Student: Which surface of the bacterial ribonuclease VapC does this nanobody cover?

The target sequence is MSGLKYILDTNIIIGLLKANPTAIALAESVRLDLGECAISQITRMELLGCKGISEAEESSIHQFLACCVVLMIDETVECEAIRFRKHSSLKLPDAIIAATAQVHNLNLLSLDERLVSQYERAVKDNR

The starting nanobody is QVQLQESGGGLVQAGGSLRLSCKASGITVSRYLMTWYRQAPGKERELVALILVTGITLTVDSVKGRFTISRDNVQNTVYLEMNNLKPEDTAVYYCNANNSEENAEYWGQGTQVTVSS

The two are predicted to dock like this:
């Protein structure tokens, strides 16, 4: 049974936590159900590794992450991330997110339209 | 002074229902990430459900389908509707309010829920 439809990147998650109007609009447009969402292990690292975050910010990130499926960077994801790096201009964190999305057959939900576009193109090239 | 006051706990038979309330004063709940936690004796406190500022909700797997979090902005209150209660749901339930923009986090004092067999 597949309950997952979306993988979220760092910018959409921060946007949802901070009630960014663009993030809200995107979530509403797809009728986002967080129970259908996953994040990459790299995204968890980026969220918790931010310099200078306050205790309240860190707590909100932990609260969000407690309800999310976190997909690990295993050997399969690693191989696909390498392929994305070879065939696109994606930087490594984005290549890992794209690889995770492809391996798990998920739609990438992000405020970064270039990342989404590069992912979609790379998926076609990377078959 | 910010206060979160939980209510609605009590003793209930397994299979029963309860609705917990978290009434806030000193803050506006719609501007906060609102979360319900619970802590059973001898266990670590665990997150149960949350509602984002956007109104999007999520519950943890152990209570999915049985518990529903909601928010009433007019009453400035967050609810936890608990159905099909089980003895393992026995715990003190706490309300949490978090606004990362203001570096503010608040806790309620808790309300006891006891589910008998």
């Amino acid at each position: 049974m597949s309950g997952l439809k979306y993988i979220l990147d760092t910018n959409i998650i921060i946007g949802l936590l901070k009630a960014n109007p663009t993030a809200i609009a995107l979530a509403e447009s797809v009728r986002l159900d967080l129970g259908e969402c996953a994040i990459s292990q790299i995204t968890r690292m980026e969220l918790l590794g931010c310099k200078g975050i306050s205790e309240a910010e860190e707590s909100s990130i932990h609260q969000f992450l407690a309800c999310c499926v976190v997909l690990m960077i295993d050997e399969t994801v690693e191989c696909e991330a390498i392929r994305f790096r070879k065939h696109s201009s994606l930087k490594l964190p984005d290549a890992i997110i794209a690889a995770t999305a492809q391996v798990h057959n998920l739609n990438l939900l992000s405020l970064d339209e270039r990342l989404v576009s590069q992912y979609e193109r790379a998926v076609k090239d990377n078959r | 002074q910010v206060q979160l006051q939980e209510s609605g706990g009590g003793l209930v038979q397994a299979g029963g229902s309860l609705r917990l309330s978290c009434k806030a004063s000193g803050i506006t709940v719609s501007r906060y990430l609102m979360t319900w936690y619970r802590q059973a004796p001898g266990k670590e406190r665990e997150l149960v459900a949350l509602i984002l500022v956007t109104g999007i909700t999520l519950t943890v797997d152990s209570v999915k389908g049985r518990f529903t979090i909601s928010r009433d902005n007019v009453q400035n209150t967050v609810y936890l509707e608990m159905n099909n209660l089980k003895p393992e749901d026995t715990a003190v339930y706490y309300c949490n309010a978090n606004n990362s923009e203001e570096n503010a986090e608040y806790w309620g004092q808790g309300t006891q829920v006891t589910v008998s067999s």

Tutor: A mostly helical patch with adjoining loops. The binder's CDR2 lies against target A19, I24, L34 and C67, while CDR3 meets the more polar stretch from target S54 to Q63. Numbering is sequential along each chain, not by an antibody scheme. All structures and binding effects here are computed, not measured.

Student: Should I expect L to R at position 50, with S to K at position 100, to boost binding?

Tutor: No, expect a steep decline. Originally, binder L50 in CDR2 rests on target Q63 and C67, and binder S100 in CDR3 on target E57. The mutant has no reliable pose, so contacts cannot tell us which new positive charge matters.

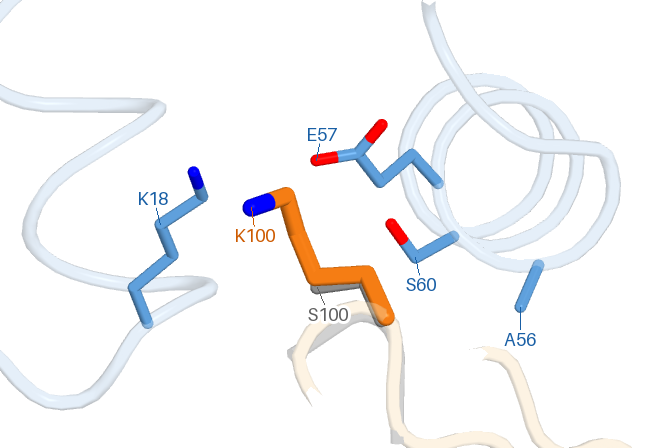
S to K at position 100, overlaid on the earlier pose, with the old side chain gray, the new one orange, and target K18, A56, E57 and S60 blue. The close-ups each come from a single predicted structure, whose polar contacts are dashed; only those that persist from model to model count as bonds in the text.

Student: Claim: L to I at position 58, with S to D at position 100, makes a better binder than the start. Agree or disagree?

Tutor: Disagree; predicted binding is far worse. Binder L58 normally touches target L34 and C67. Aspartate might be repelled by target E57, but that is a guess, as this double mutant cannot be placed confidently.

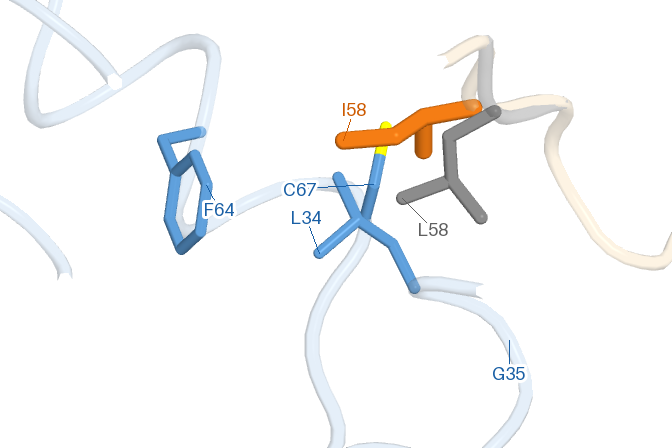
L to I at position 58, overlaid on the earlier pose, near target L34, F64 and C67.

Student: Quick sanity check on L to I at position 33, with T to P at position 54: gain, loss, or wash?

Tutor: A predicted gain, and both carry forward. Binder residue 33, in CDR1, trades target S60 and Q63 for L17, a more natural partner for a hydrocarbon side chain. Proline keeps threonine's contact with target I24 and may stiffen CDR2. Either could help, even though binder L52 leaves target F64 and binder N98 loses target S59 and S60.

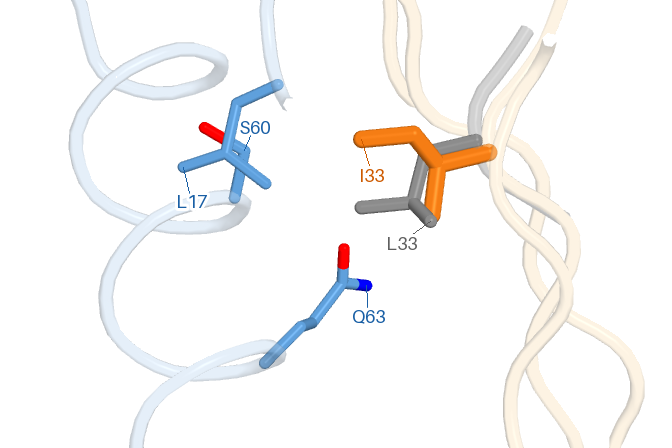
L to I at position 33, with target L17, S60 and Q63.

Student: Does T to S at position 35, with T to I at position 59, reduce the binder's hold?

Tutor: Yes, the modelled hold is greatly reduced. In the best design so far, binder T35 hydrogen-bonds to target Q63, and binder T59 grazes target C67. Serine retains a hydroxyl, and without a trustworthy pose the loss goes unexplained.

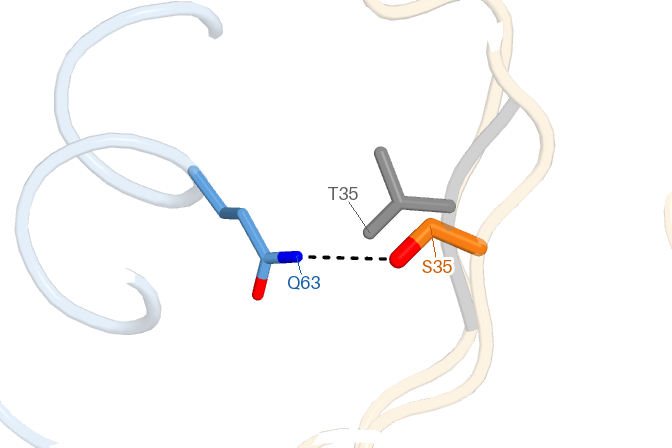
T to S at position 35, with target Q63.

Student: Would the mutant with N to L at position 98 bind less well than the best design so far?

Tutor: No, about as well in the prediction, so it is not kept. Asparagine hydrogen-bonds to target Q63 and the backbone of A56, whereas leucine lies against A56, S59 and S60. Binder E105 also loses its bond to target S59. Added packing, here and nearby, may offset the missing bonds.

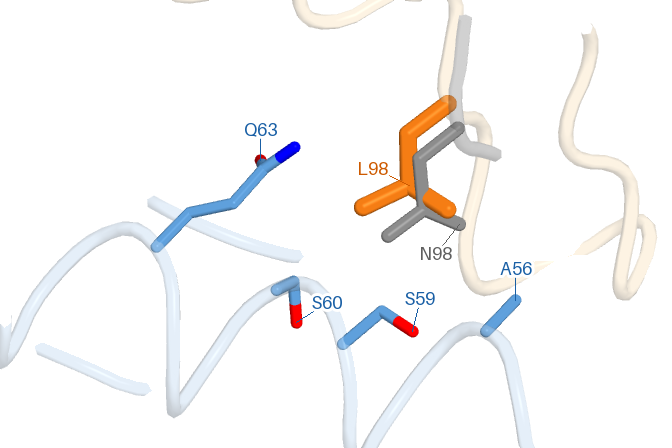
N to L at position 98, with target A56, S59, S60 and Q63.

Student: Tell me whether L to Q at position 50 leaves binding better or worse.

Tutor: Far worse, as computed. Leucine's packing against target Q63 becomes a hydrogen bond, while binder N98 switches its bond from target Q63 to S59. This suggests that a new hydrogen bond can be a poor trade when it removes nonpolar surface and disturbs existing partners.

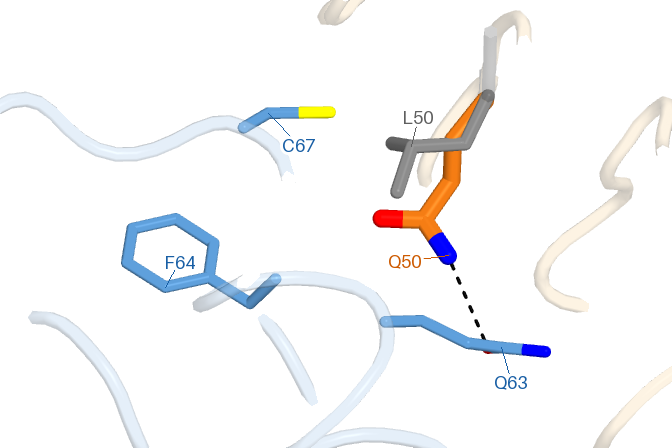
L to Q at position 50, with target Q63, F64 and C67.

Student: Should I expect a boost from L to K at position 50, with P to T at position 54?

Tutor: No, expect a large decline. Binder L50 and P54 sit against target Q63 and I24 respectively, and no dependable pose emerges once they change. Burying lysine's charge could be costly, though undoing the proline may contribute.

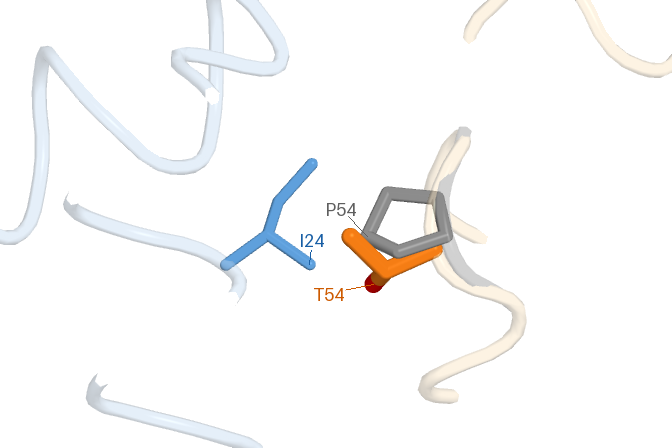
P to T at position 54, overlaid on the earlier pose, beside target I24.

Student: Claim: L to Y at position 50, with L to F at position 58, beats the best design so far. Agree or disagree?

Tutor: Disagree; it is predicted to bind much worse. Binder L50 meets target Q63, and binder L58 fits among target L34, F64 and C67. The rings may be too bulky together, but their placement is uncertain.

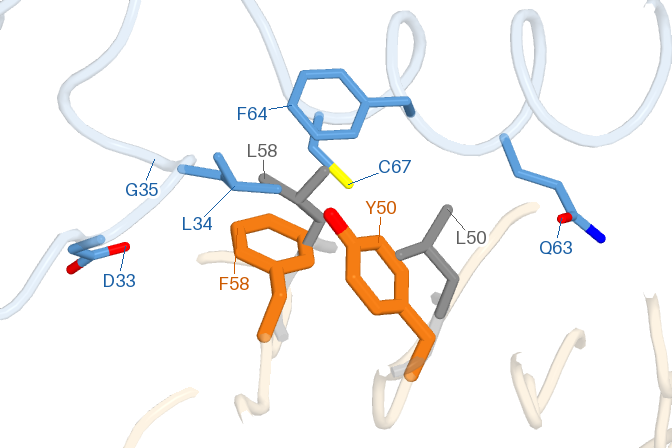
L to Y at position 50 and L to F at position 58, with target L34, Q63, F64 and C67.

Student: L to N at position 52: gain, loss, or wash?

Tutor: A large predicted loss. Binder L52 only brushes target L16, L17 and L34, and the mutant lacks a convincing pose, so contacts explain little. Perhaps an amide among those leucines gives up water without finding a bonding partner.

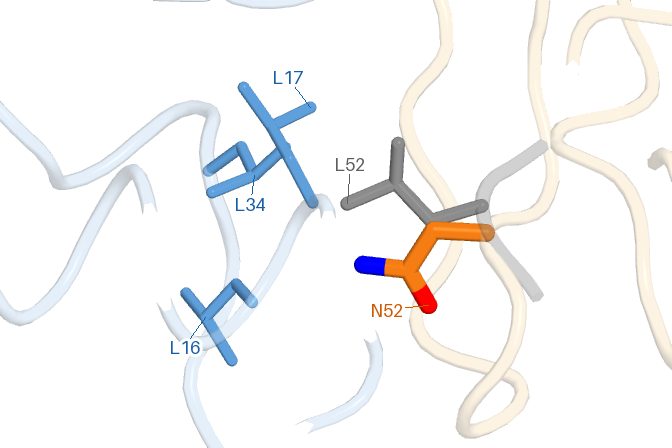
L to N at position 52, with target L16, L17 and L34.

Student: Does S to I at position 100 weaken the hold on the target?

Tutor: No, the predicted hold becomes firmer, and the substitution stays. Serine touches only target E57; isoleucine also reaches L17, K18 and S60. It plausibly fills spare room, and even charged residues such as lysine and glutamate offer carbon stems to pack against.

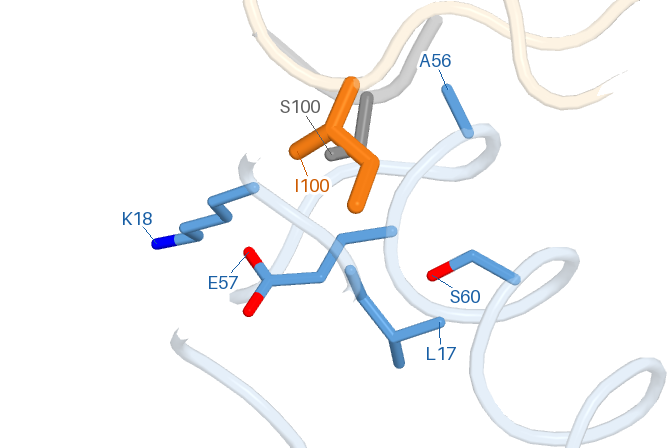
S to I at position 100, with target L17, K18, E57 and S60.

Student: Would the mutant with N to S at position 98 and E to D at position 105 bind less well?

Tutor: Yes, far less well by prediction. Binder N98 hydrogen-bonds to target A56 and Q63, and binder E105 to target S59. Both replacements are shorter and might fall out of reach without adding packing, though there is no reliable pose to check.

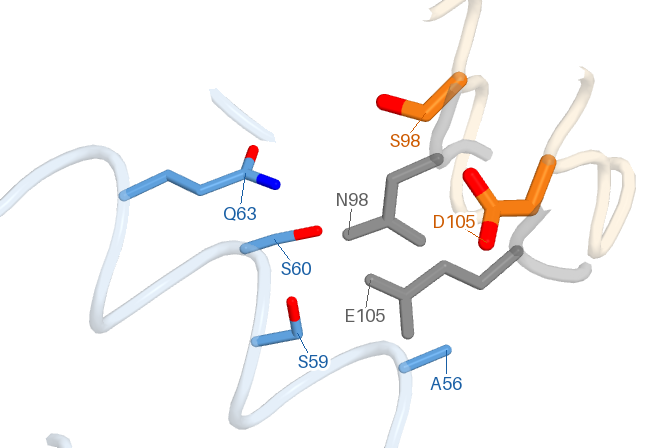
N to S at position 98 and E to D at position 105, with target A56, S59, S60 and Q63.

Student: Tell me whether I to L at position 56, with N to L at position 98, leaves binding better or worse.

Tutor: Better, as modelled, and both are kept. Binder residue 56 retains target L34 and adds L16, while binder L50 regains target C67. Binder L98 again exchanges hydrogen bonds for packing on target A56, S59 and S60, and binder E105 loses its bond. Since L98 alone makes little difference in the earlier design, it is tempting to credit L56, but binder I100 is now present too, so neither substitution is isolated.

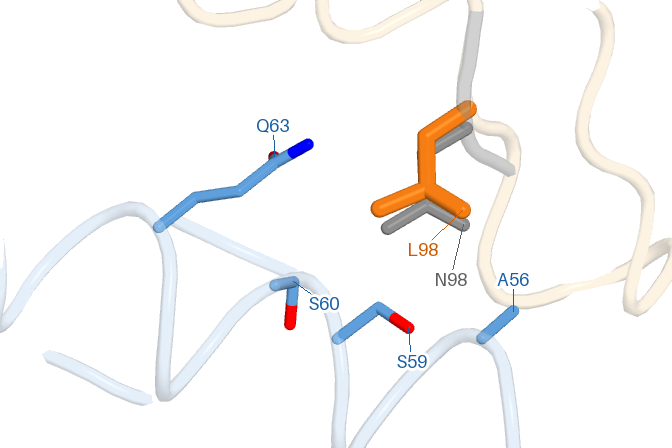
N to L at position 98, beside target A56, S59, S60 and Q63.

Student: Should I expect L to I at position 56, with L to F at position 58, to boost binding?

Tutor: No, expect a decline. Binder residue 56 gives up target L16, and the ring at 58 keeps target L34 and C67 but swaps F64 for G35. Binder L47 and V60 also lose target A66 and C67 respectively. Poorer hydrophobic packing is a likely cause, with either substitution potentially responsible.

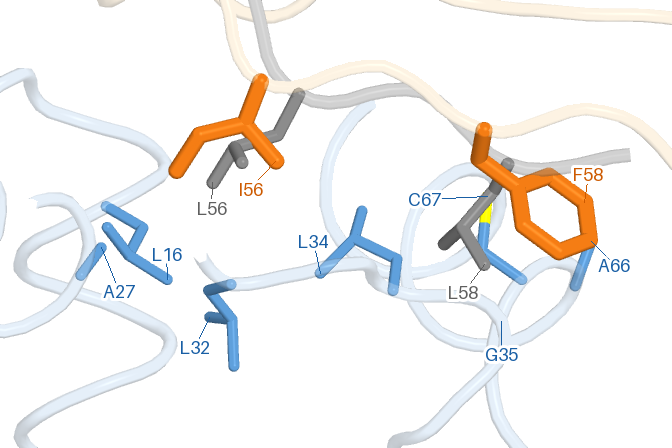
L to I at position 56 and L to F at position 58, with target L16, L34, G35 and C67.

Student: Claim: L to R at position 58, with L to R at position 98, improves on the best design so far. Agree or disagree?

Tutor: Disagree; computed binding is far worse. Binder R58 hydrogen-bonds to the backbone of target C67, and binder R98 to target S60 and the backbone of A56. Yet residue 58 loses target F64, the pose moves, and binder L47, L50 and V53 come away from target A66, Q63 and A19 respectively. The new bonds apparently cannot repay the lost packing.

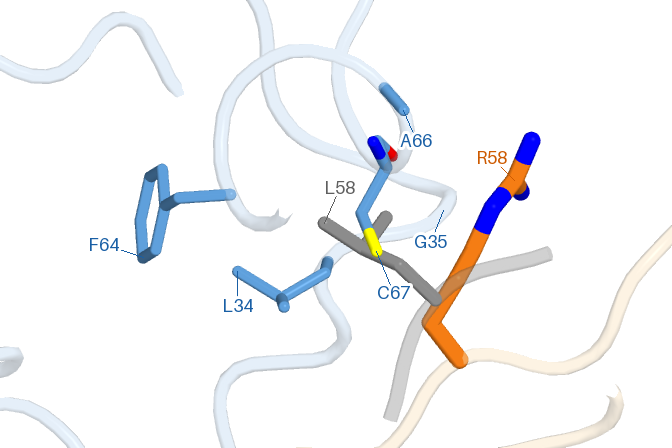
L to R at position 58, with target L34, G35, F64 and C67.

Student: Quick check on L to I at position 50, with L to V at position 58: gain, loss, or wash?

Tutor: A predicted wash, so the leucines stay. Binder I50 keeps target Q63 but not C67, binder V58 keeps target L34 and C67 but not F64, and binder L47 loses target A66. Those lost contacts seem dispensable when both side chains remain compact and nonpolar, so they alone probably don't explain the earlier declines.

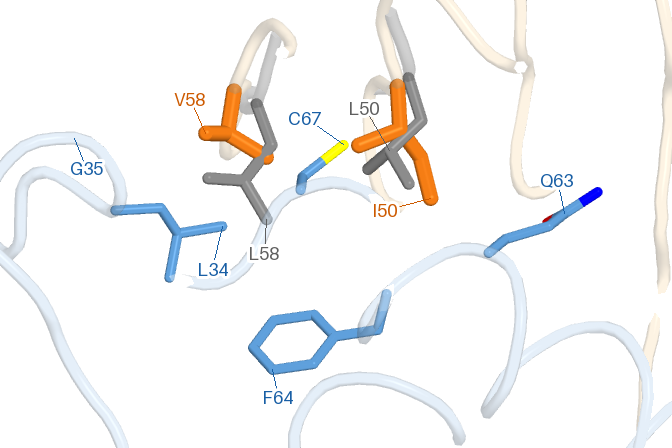
L to I at position 50 and L to V at position 58, with target L34, Q63, F64 and C67.

Student: Which design comes out best overall?

Tutor: The one combining L to I at position 33, T to P at position 54, I to L at position 56, N to L at position 98 and S to I at position 100. It is predicted to bind far better than the start, with a confidently modelled interface.

Its sequence is QVQLQESGGGLVQAGGSLRLSCKASGITVSRYIMTWYRQAPGKERELVALILVPGLTLTVDSVKGRFTISRDNVQNTVYLEMNNLKPEDTAVYYCNALNIEENAEYWGQGTQVTVSS

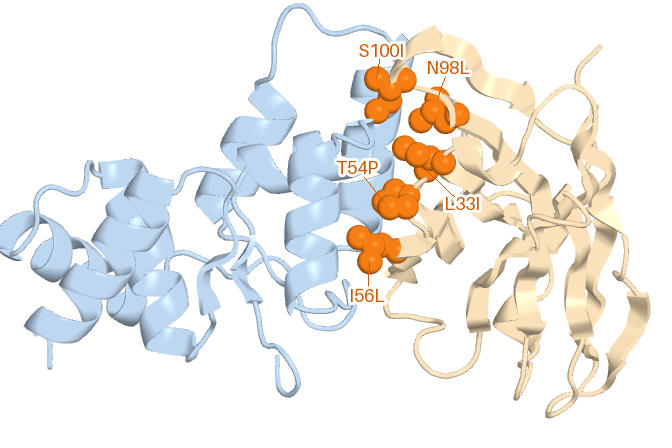
The whole final complex, with the target pale blue, the binder pale orange, and side chains that differ from the start as orange spheres.

Student: What does this target want from a binder?

Tutor: The predictions favor aliphatic packing around a few polar anchors. In CDR2, binder L50, L56 and L58 cover target L16, L34, Q63, F64 and C67, while binder V53 and P54 meet target A19 and I24. Framework L47 and V60 extend that patch. In CDR3, isoleucine at 100 is the clearest single gain, and leucine suits 98. Binder Y37 and N96 supply hydrogen bonds to target Q63, and binder N103 to the backbone of target A56, although no mutant tests these.

The predictions disfavor polar amides at binder positions 50 and 52. From paired substitutions, and so less certainly, they also argue against charges or aromatic rings at 50 and 58, a charge at 98 or 100, and shortening 98 and 105 together. They favor preserving a close nonpolar fit over adding hydrogen bonds at its expense.